Q: The target is an MmcQ/YjbR family DNA-binding protein from Curtobacterium, with this sequence: MDGTTLHTIVARTAMALPAVTETQPFGEGTDVYKVVDKMFAMNAELRGVAIVNLKCAPPHGAALVRDHPEITPGWHMDKRHWITLSPGEGIDEQMVEDLVANAWDLVVAGLPRARRPYDPGRGAGPA

The starting design is a 78-residue minibinder: QEDEDDIDLDMLYFMAQILYSSGSPELLYYAQILKQYLKKKGYNPESINFLDPDGEEDYSAAELQKILDEMEELIKNQ

This is the structural model for those sequences.
């Protein structure tokens, strides 16, 4: 998939999840997606190429990096817990949607129980 | 214990890495201060790496100033 499509899917998927905000803390080139003030996804550009940083469980991230040339250890992130998606044919819409939802789940799981957003089904919060 | 656990350490790490990659001596100073803060907070020390093999990304002076302001707000509020 191309970079514009990659960024669009990430933004749309993230904003459909409960308690998500989008900000541009550094200007128009970087979109940050937070759940309860904690970043789980970032749309950015590296040398003019669209990239996405996503929080990821270390064993899952290691397998993704191993199996997908388009997936690398997190750009400017903790490389154990973050991956970077680049555009390419090995990346499809369902994979991106699942990875965005997984990133949200990981950050939510790290919140105190009282601060977790209501979610009657994973990723199925009110529209 | 007041809300020290509420700071977004991953966002702070990203900002520190951008400041480090700028190559500016003044901004490297701020990146080192953030590195020490991340270590104090128990952020994984093996993850604190100011040499980025993915290459440099040049942010404008205005964007770097916004990064500095954002970092100061994050630390100040914790």
């Amino acid at each position: 998939m191309d970079g514009t499509t990659l960024h669009t899917i990430v933004a749309r998927t993230a904003m459909a999840l409960p308690a998500v905000t989008e900000t541009q803390p550094f200007g128009e080139g970087t979109d940050v997606y937070k759940v309860v003030d904690k970043m789980f996804a970032m749309n950015a550009e590296l040398r003019g190429v669209a990239i996405v940083n996503l929080k990821c469980a270390p064993p899952h991230g290691a397998a993704l990096v191993r199996d997908h040339p388009e997936i690398t250890p997190g750009w400017h992130m903790d490389k154990r817990h973050w991956i970077t998606l680049s555009p390419g044919e090995g990346i499809d819409e369902q994979m991106v949607e699942d990875l965005v939802a997984n990133a949200w789940d990981l950050v939510v799981a790290g919140l105190p129980r009282a601060r977790r957003p209501y979610d009657p089904g994973r990723g199925a919060g009110p529209a | 214990q007041e809300d020290e656990d509420d700071i977004d350490l991953d966002m702070l790490y990203f900002m520190a890495q951008i400041l480090y990659s700028s190559g500016s001596p003044e901004l490297l100073y701020y990146a080192q201060i953030l590195k020490q803060y991340l270590k104090k907070k128990g952020y994984n020390p093996e993850s604190i790496n100011f040499l980025d093999p993915d290459g440099e990304e040049d942010y404008s002076a205005a964007e770097l100033q916004k990064i500095l302001d954002e970092m100061e707000e994050l630390i100040k509020n914790q």

How does it sit on the target?

A: Every structure and outcome described here is a computed prediction, not a laboratory measurement. The binder's first helix lays M11 and F14 into a largely hydrophobic patch that includes target F26, M39, M42, W75 and M77. Binder D10 forms a salt bridge with target K55 and a hydrogen bond to target W82. The acidic loop before this helix runs along target K38, a later loop reaches target W75, H76, D78, K79 and R80, and the third helix rests against target P25 and F26.

Q: The opening round mutates the binder with D10E/E70D. What happens?

A: Predicted affinity is lower, so the start remains the running best. E10 keeps the bonds to target K55 and W82, while the shorter D70 in the third helix nearly loses target P25. The cost may come from that lost packing or from fitting a longer acid at position 10.

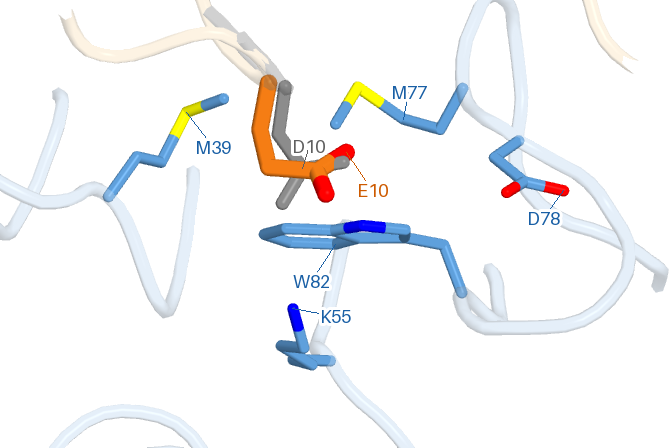
D10E is shown with the old side chain in gray, the new one in orange, and target residues including K55 and W82 in blue. Throughout, dashed lines are the polar contacts of just the one model drawn; the discussion ignores those that don't recur across predictions.

Q: What about M11R/Y43W/E46A?

A: Predicted binding is greatly reduced, and the variant cannot be placed reliably. M11 sat among target P25, F26, V32 and M39, a greasy setting that probably suits a charged arginine poorly. However, loop residues Y43 and E46 also had partners, target D78 and R80, so the blame may be shared.

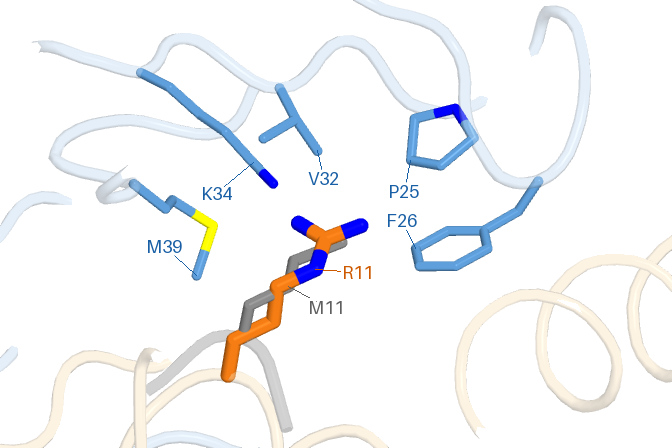
M11R, overlaid on the earlier design's pose, is shown with target P25, F26, V32 and M39.

Q: How does D6W/D8E fare?

A: It is predicted to bind far more weakly, with no dependable pose. In the binder's opening loop, D6 paired with target R115, and D8 hydrogen-bonded to the backbone of target M39. Tryptophan cannot form that salt bridge, and a longer acid might misplace the hydrogen bond.

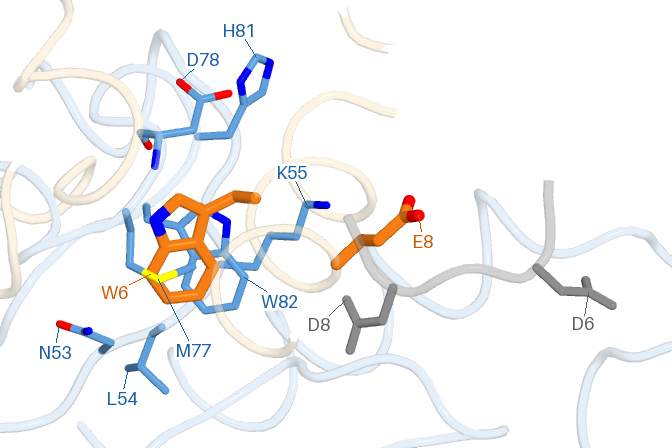
D6W/D8E, superimposed on the earlier design's pose, appears with target K55, M77, D78 and W82.

Q: And D5Y/D54N/E57Y?

A: Predicted binding is essentially unchanged, and the start stays. These loop mutations give up the backbone hydrogen bond from D5 to target K38 and the contacts of D54 with target W75 and K79. Y57 settles against target L46 and W75, which E57 only grazed, so new packing may offset the losses.

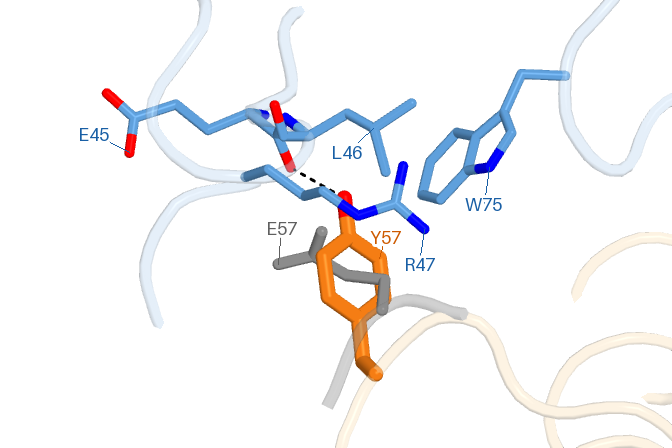
E57Y is shown beside target L46, R47 and W75.

Q: What comes of D10M/Q17N/E46W?

A: Predicted affinity is much lower. M10 still touches target W82 but loses the hydrogen bond to it and the salt bridge to target K55. W46 lies against target R80 without pairing charges, and binder S47 lets go of target D78. N17 adds a hydrogen bond to the backbone of target H76, apparently too little to replace the lost polar bonds.

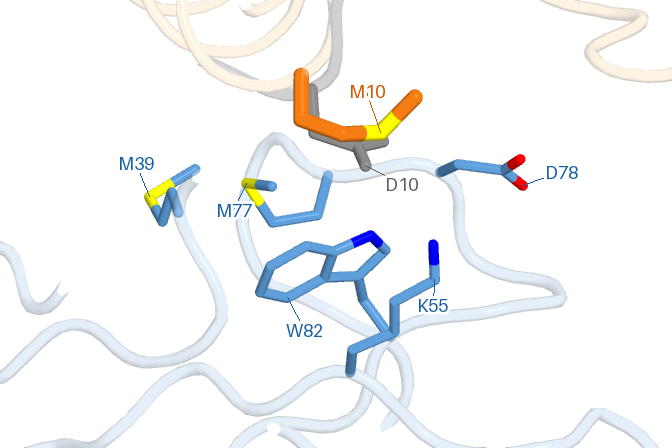
D10M is shown with target M39, K55 and W82.

Q: What does D6Q/F14L do?

A: It leaves predicted binding about the same and is not kept. Q6 rests on target R115 without a salt bridge. In the first helix, L14 keeps target F26, M42 and M77, gives up target W75 and H76, and picks up target M39. The patch seems to accept another hydrophobic shape, though a new salt bridge from binder D8 to target K34 could be compensating.

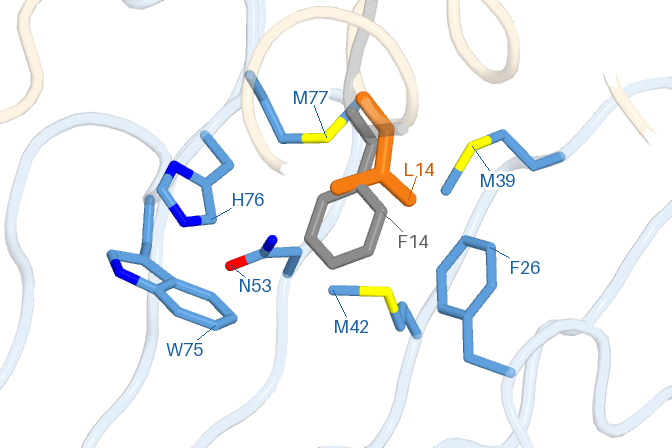
F14L is shown among target F26, M39, M42, W75, H76 and M77.

Q: Where does D52F/E56D/E57S land?

A: Predicted affinity is roughly level, so the running best stands. Within the binder's later loop, F52 loses the hydrogen bond to target H76, D56 gains a salt bridge with target R47, and S57 drops contacts that were already faint. One polar link plausibly replaces another.

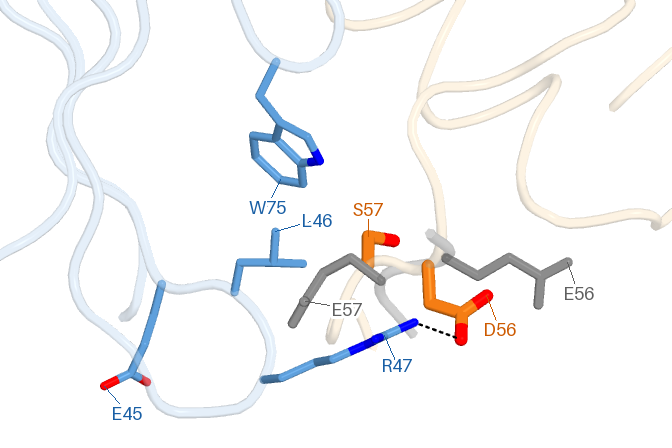
E56D/E57S is shown near target L46, R47 and W75.

Q: What is the result for D8A/S21Y?

A: The pair is predicted to impair binding severely, and no trustworthy pose emerges. Alanine removes the side chain that bonded to the backbone of target M39. In the first helix, S21 only brushed target H76, and a bulky tyrosine may not fit there. Either could be responsible.

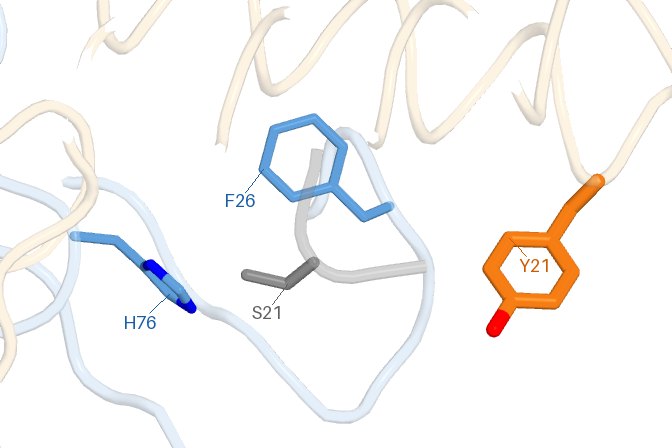
S21Y, laid over the earlier design's pose, is shown with target F26 and H76.

Q: How about D6N/I7L/E46Q?

A: Predicted binding hardly moves, and the start is retained. N6 and Q46 lose the salt bridges to target R115 and R80, which suggests neither is essential. L7 keeps the hydrogen bond to target K38, as is reasonable for a bond made through the backbone.

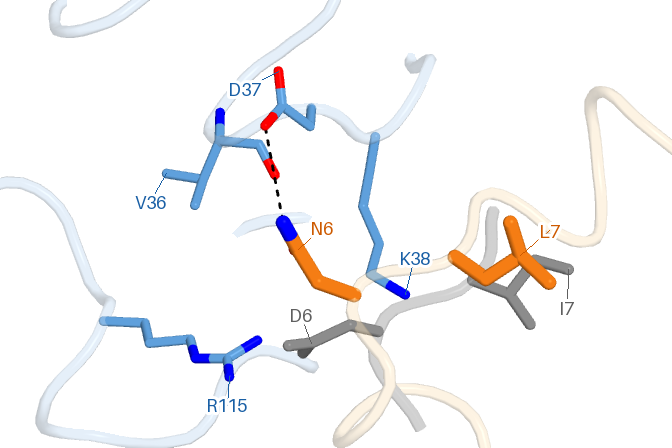
D6N/I7L is shown with target D37, K38 and R115.

Q: What follows from I7V/Q17R/I67V?

A: Predicted binding is improved, and this becomes the running best. V7 keeps the backbone bond to target K38, R17 in the first helix still lies against target H76, and V67 in the third still meets target F26. Binder G55 gains a backbone hydrogen bond to target W75, but I18 loses its packing and R17 comes near the like charge of target K79. The contacts do not clearly explain the gain.

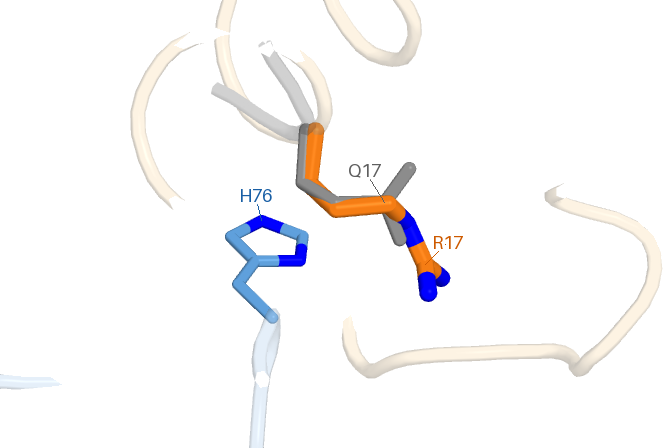
Q17R is shown next to target H76.

Q: On that background, what does E63Q/V67L do?

A: The variant is predicted to bind more tightly, and both third-helix mutations are carried forward. Q63 packs against target F26, which E63 scarcely reached. L67 covers target P25 as well as F26, and its backbone hydrogen-bonds to that of target P25. Binder R17 also gains a hydrogen bond to target H76, while I18 moves onto target F26 as M11 and M15 leave it. A longer hydrophobic side chain and a neutral neighbour probably suit this nonpolar loop, though their effects are not separated.

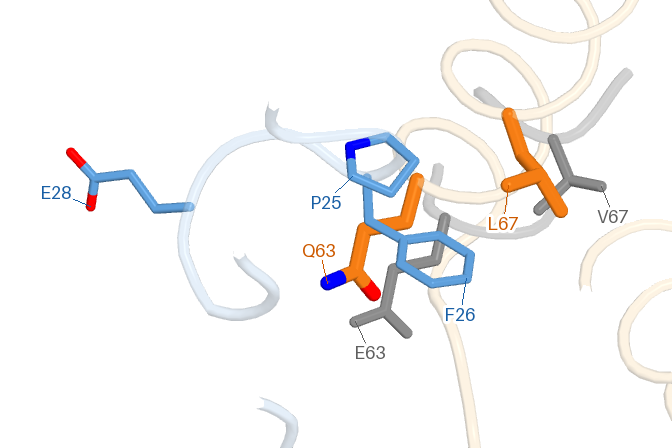
E63Q/V67L is shown with target P25, F26 and E28.

Q: How does S47A/D52N compare?

A: Its predicted affinity is lower, so it is set aside. A47 still touches target D78 but lacks the hydroxyl that hydrogen-bonded to it. N52 loses contact with target K79, perhaps because it has no negative charge. New contacts from binder Y43 and N44 to target D78 do not appear to compensate.

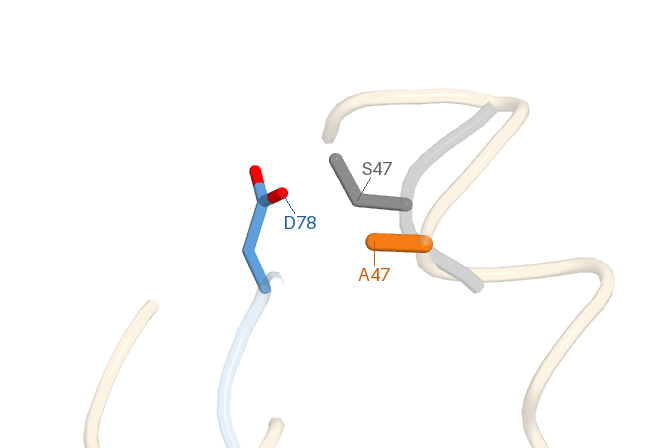
S47A is shown beside target D78.

Q: And D10Q/Y59F?

A: Predicted binding is sharply reduced, leaving the pose uncertain. Glutamine removes the charge that paired with target K55. Phenylalanine keeps the ring with which loop residue Y59 met target F26, so D10Q is the likelier cause, although it is not tested alone.

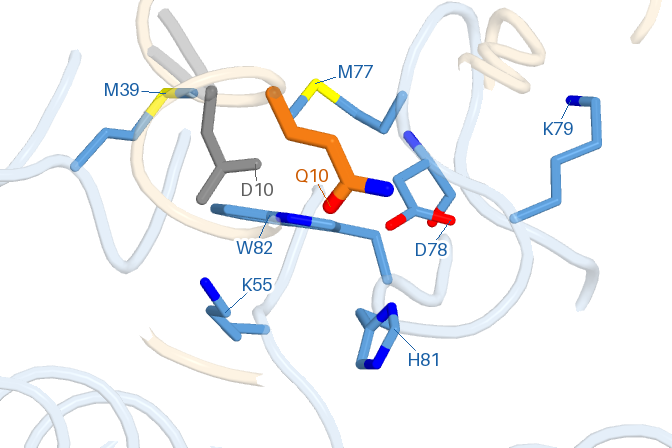
D10Q, overlaid on the earlier design's pose, appears with target K55, D78 and W82.

Q: What happens with D10R/I18V/E57S?

A: It is predicted to bind far more weakly and has no reliable placement. Arginine would bring a positive charge to where D10 faced target K55. V18 shortens a first-helix side chain that touched target F26, W75 and H76, and S57 trims one that by now engaged target L46, R47 and W75. All three may contribute.

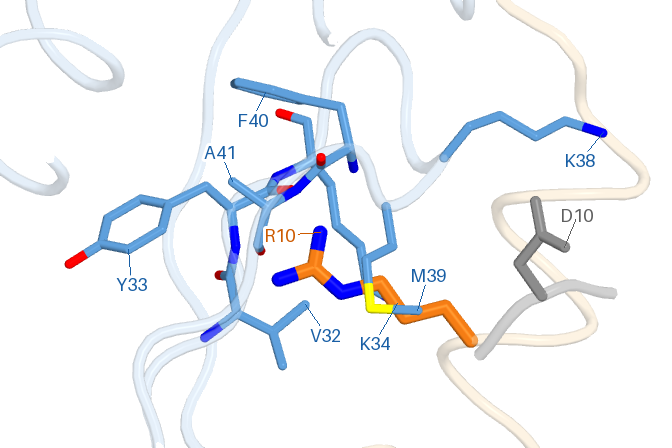
D10R, superimposed on the earlier design's pose, is shown with target V32, K34, K38 and M39.

Q: What does I18V/E56P/L67V give?

A: Predicted binding is reduced, and the running best holds. V18 only grazes target H76. P56 loses the backbone hydrogen bond to target R47, possibly because proline has no amide hydrogen and constrains the loop. V67 keeps target F26 but loses target P25, consistent with leucine's reach being useful.

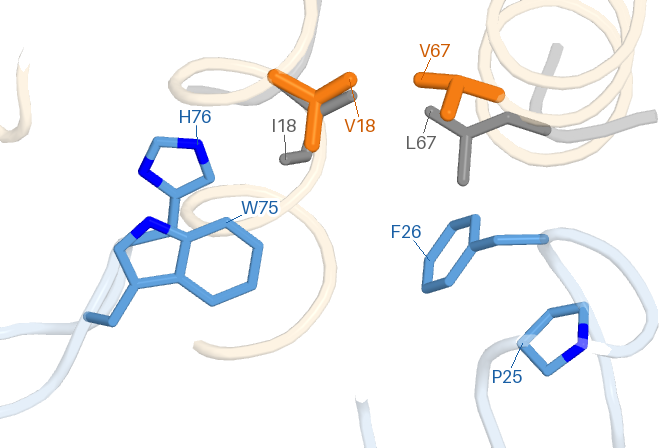
I18V/L67V is shown with target P25, F26, W75 and H76.

Q: How does G55I/L67A turn out?

A: It is predicted to impair binding and is not adopted. In the loop, I55 keeps the backbone bond to target W75 and adds packing against target L46 and R47. But A67 loses target P25, and binder Y59 and Q63 come off target F26. A looser hold on that target loop may outweigh the added packing, or glycine's flexibility may be missed.

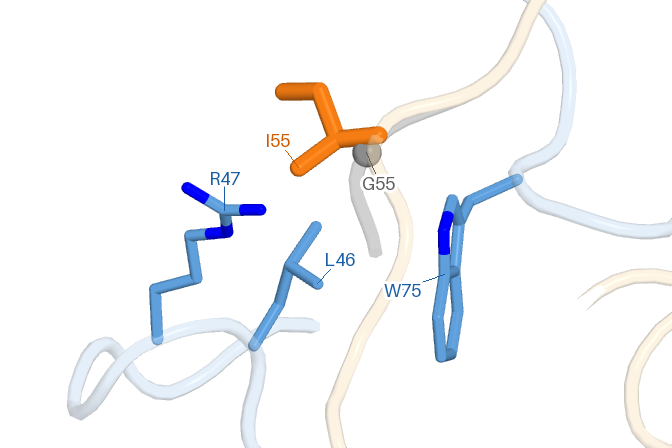
G55I is shown with target L46, R47 and W75.

Q: Which design is best overall?

A: The one from round 11, which carries I7V/Q17R/E63Q/I67L relative to the start and has a much higher predicted affinity, with a confidently modelled interface. Its sequence is: QEDEDDVDLDMLYFMARILYSSGSPELLYYAQILKQYLKKKGYNPESINFLDPDGEEDYSAAQLQKLLDEMEELIKNQ

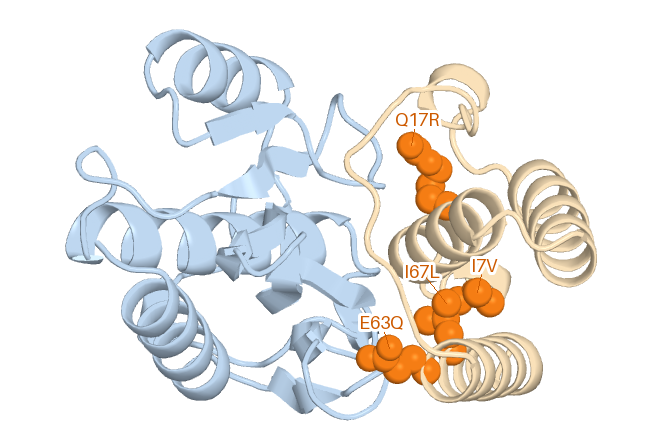
The whole final complex is shown with the target in pale blue, the binder in pale orange, and side chains that differ from the start as orange spheres.

Q: What does this target want from a binder?

A: Every round changes several residues, so lessons about single positions are inferences. The predictions favor aspartate at binder position 10, facing target K55 and W82, and at position 8, by the backbone of target M39. Every variant that replaces either has lower predicted affinity, even with glutamate.

They also favor hydrophobic side chains at binder positions 11, 14 and 18, over the patch around target F26, M39 and W75, with leucine apparently tolerated at 14. Target P25 and F26 seem best served by binder L67 with a neutral Q63 nearby. At the polar rim, the favored design has R17 bonding to target H76 and S47 to target D78, while the salt bridges from binder positions 6, 46 and 54 look dispensable.

The predictions argue against removing or reversing the charge at binder position 10, putting a charge at 11, and shrinking the side chains at 18 or 67 once L67 is in place.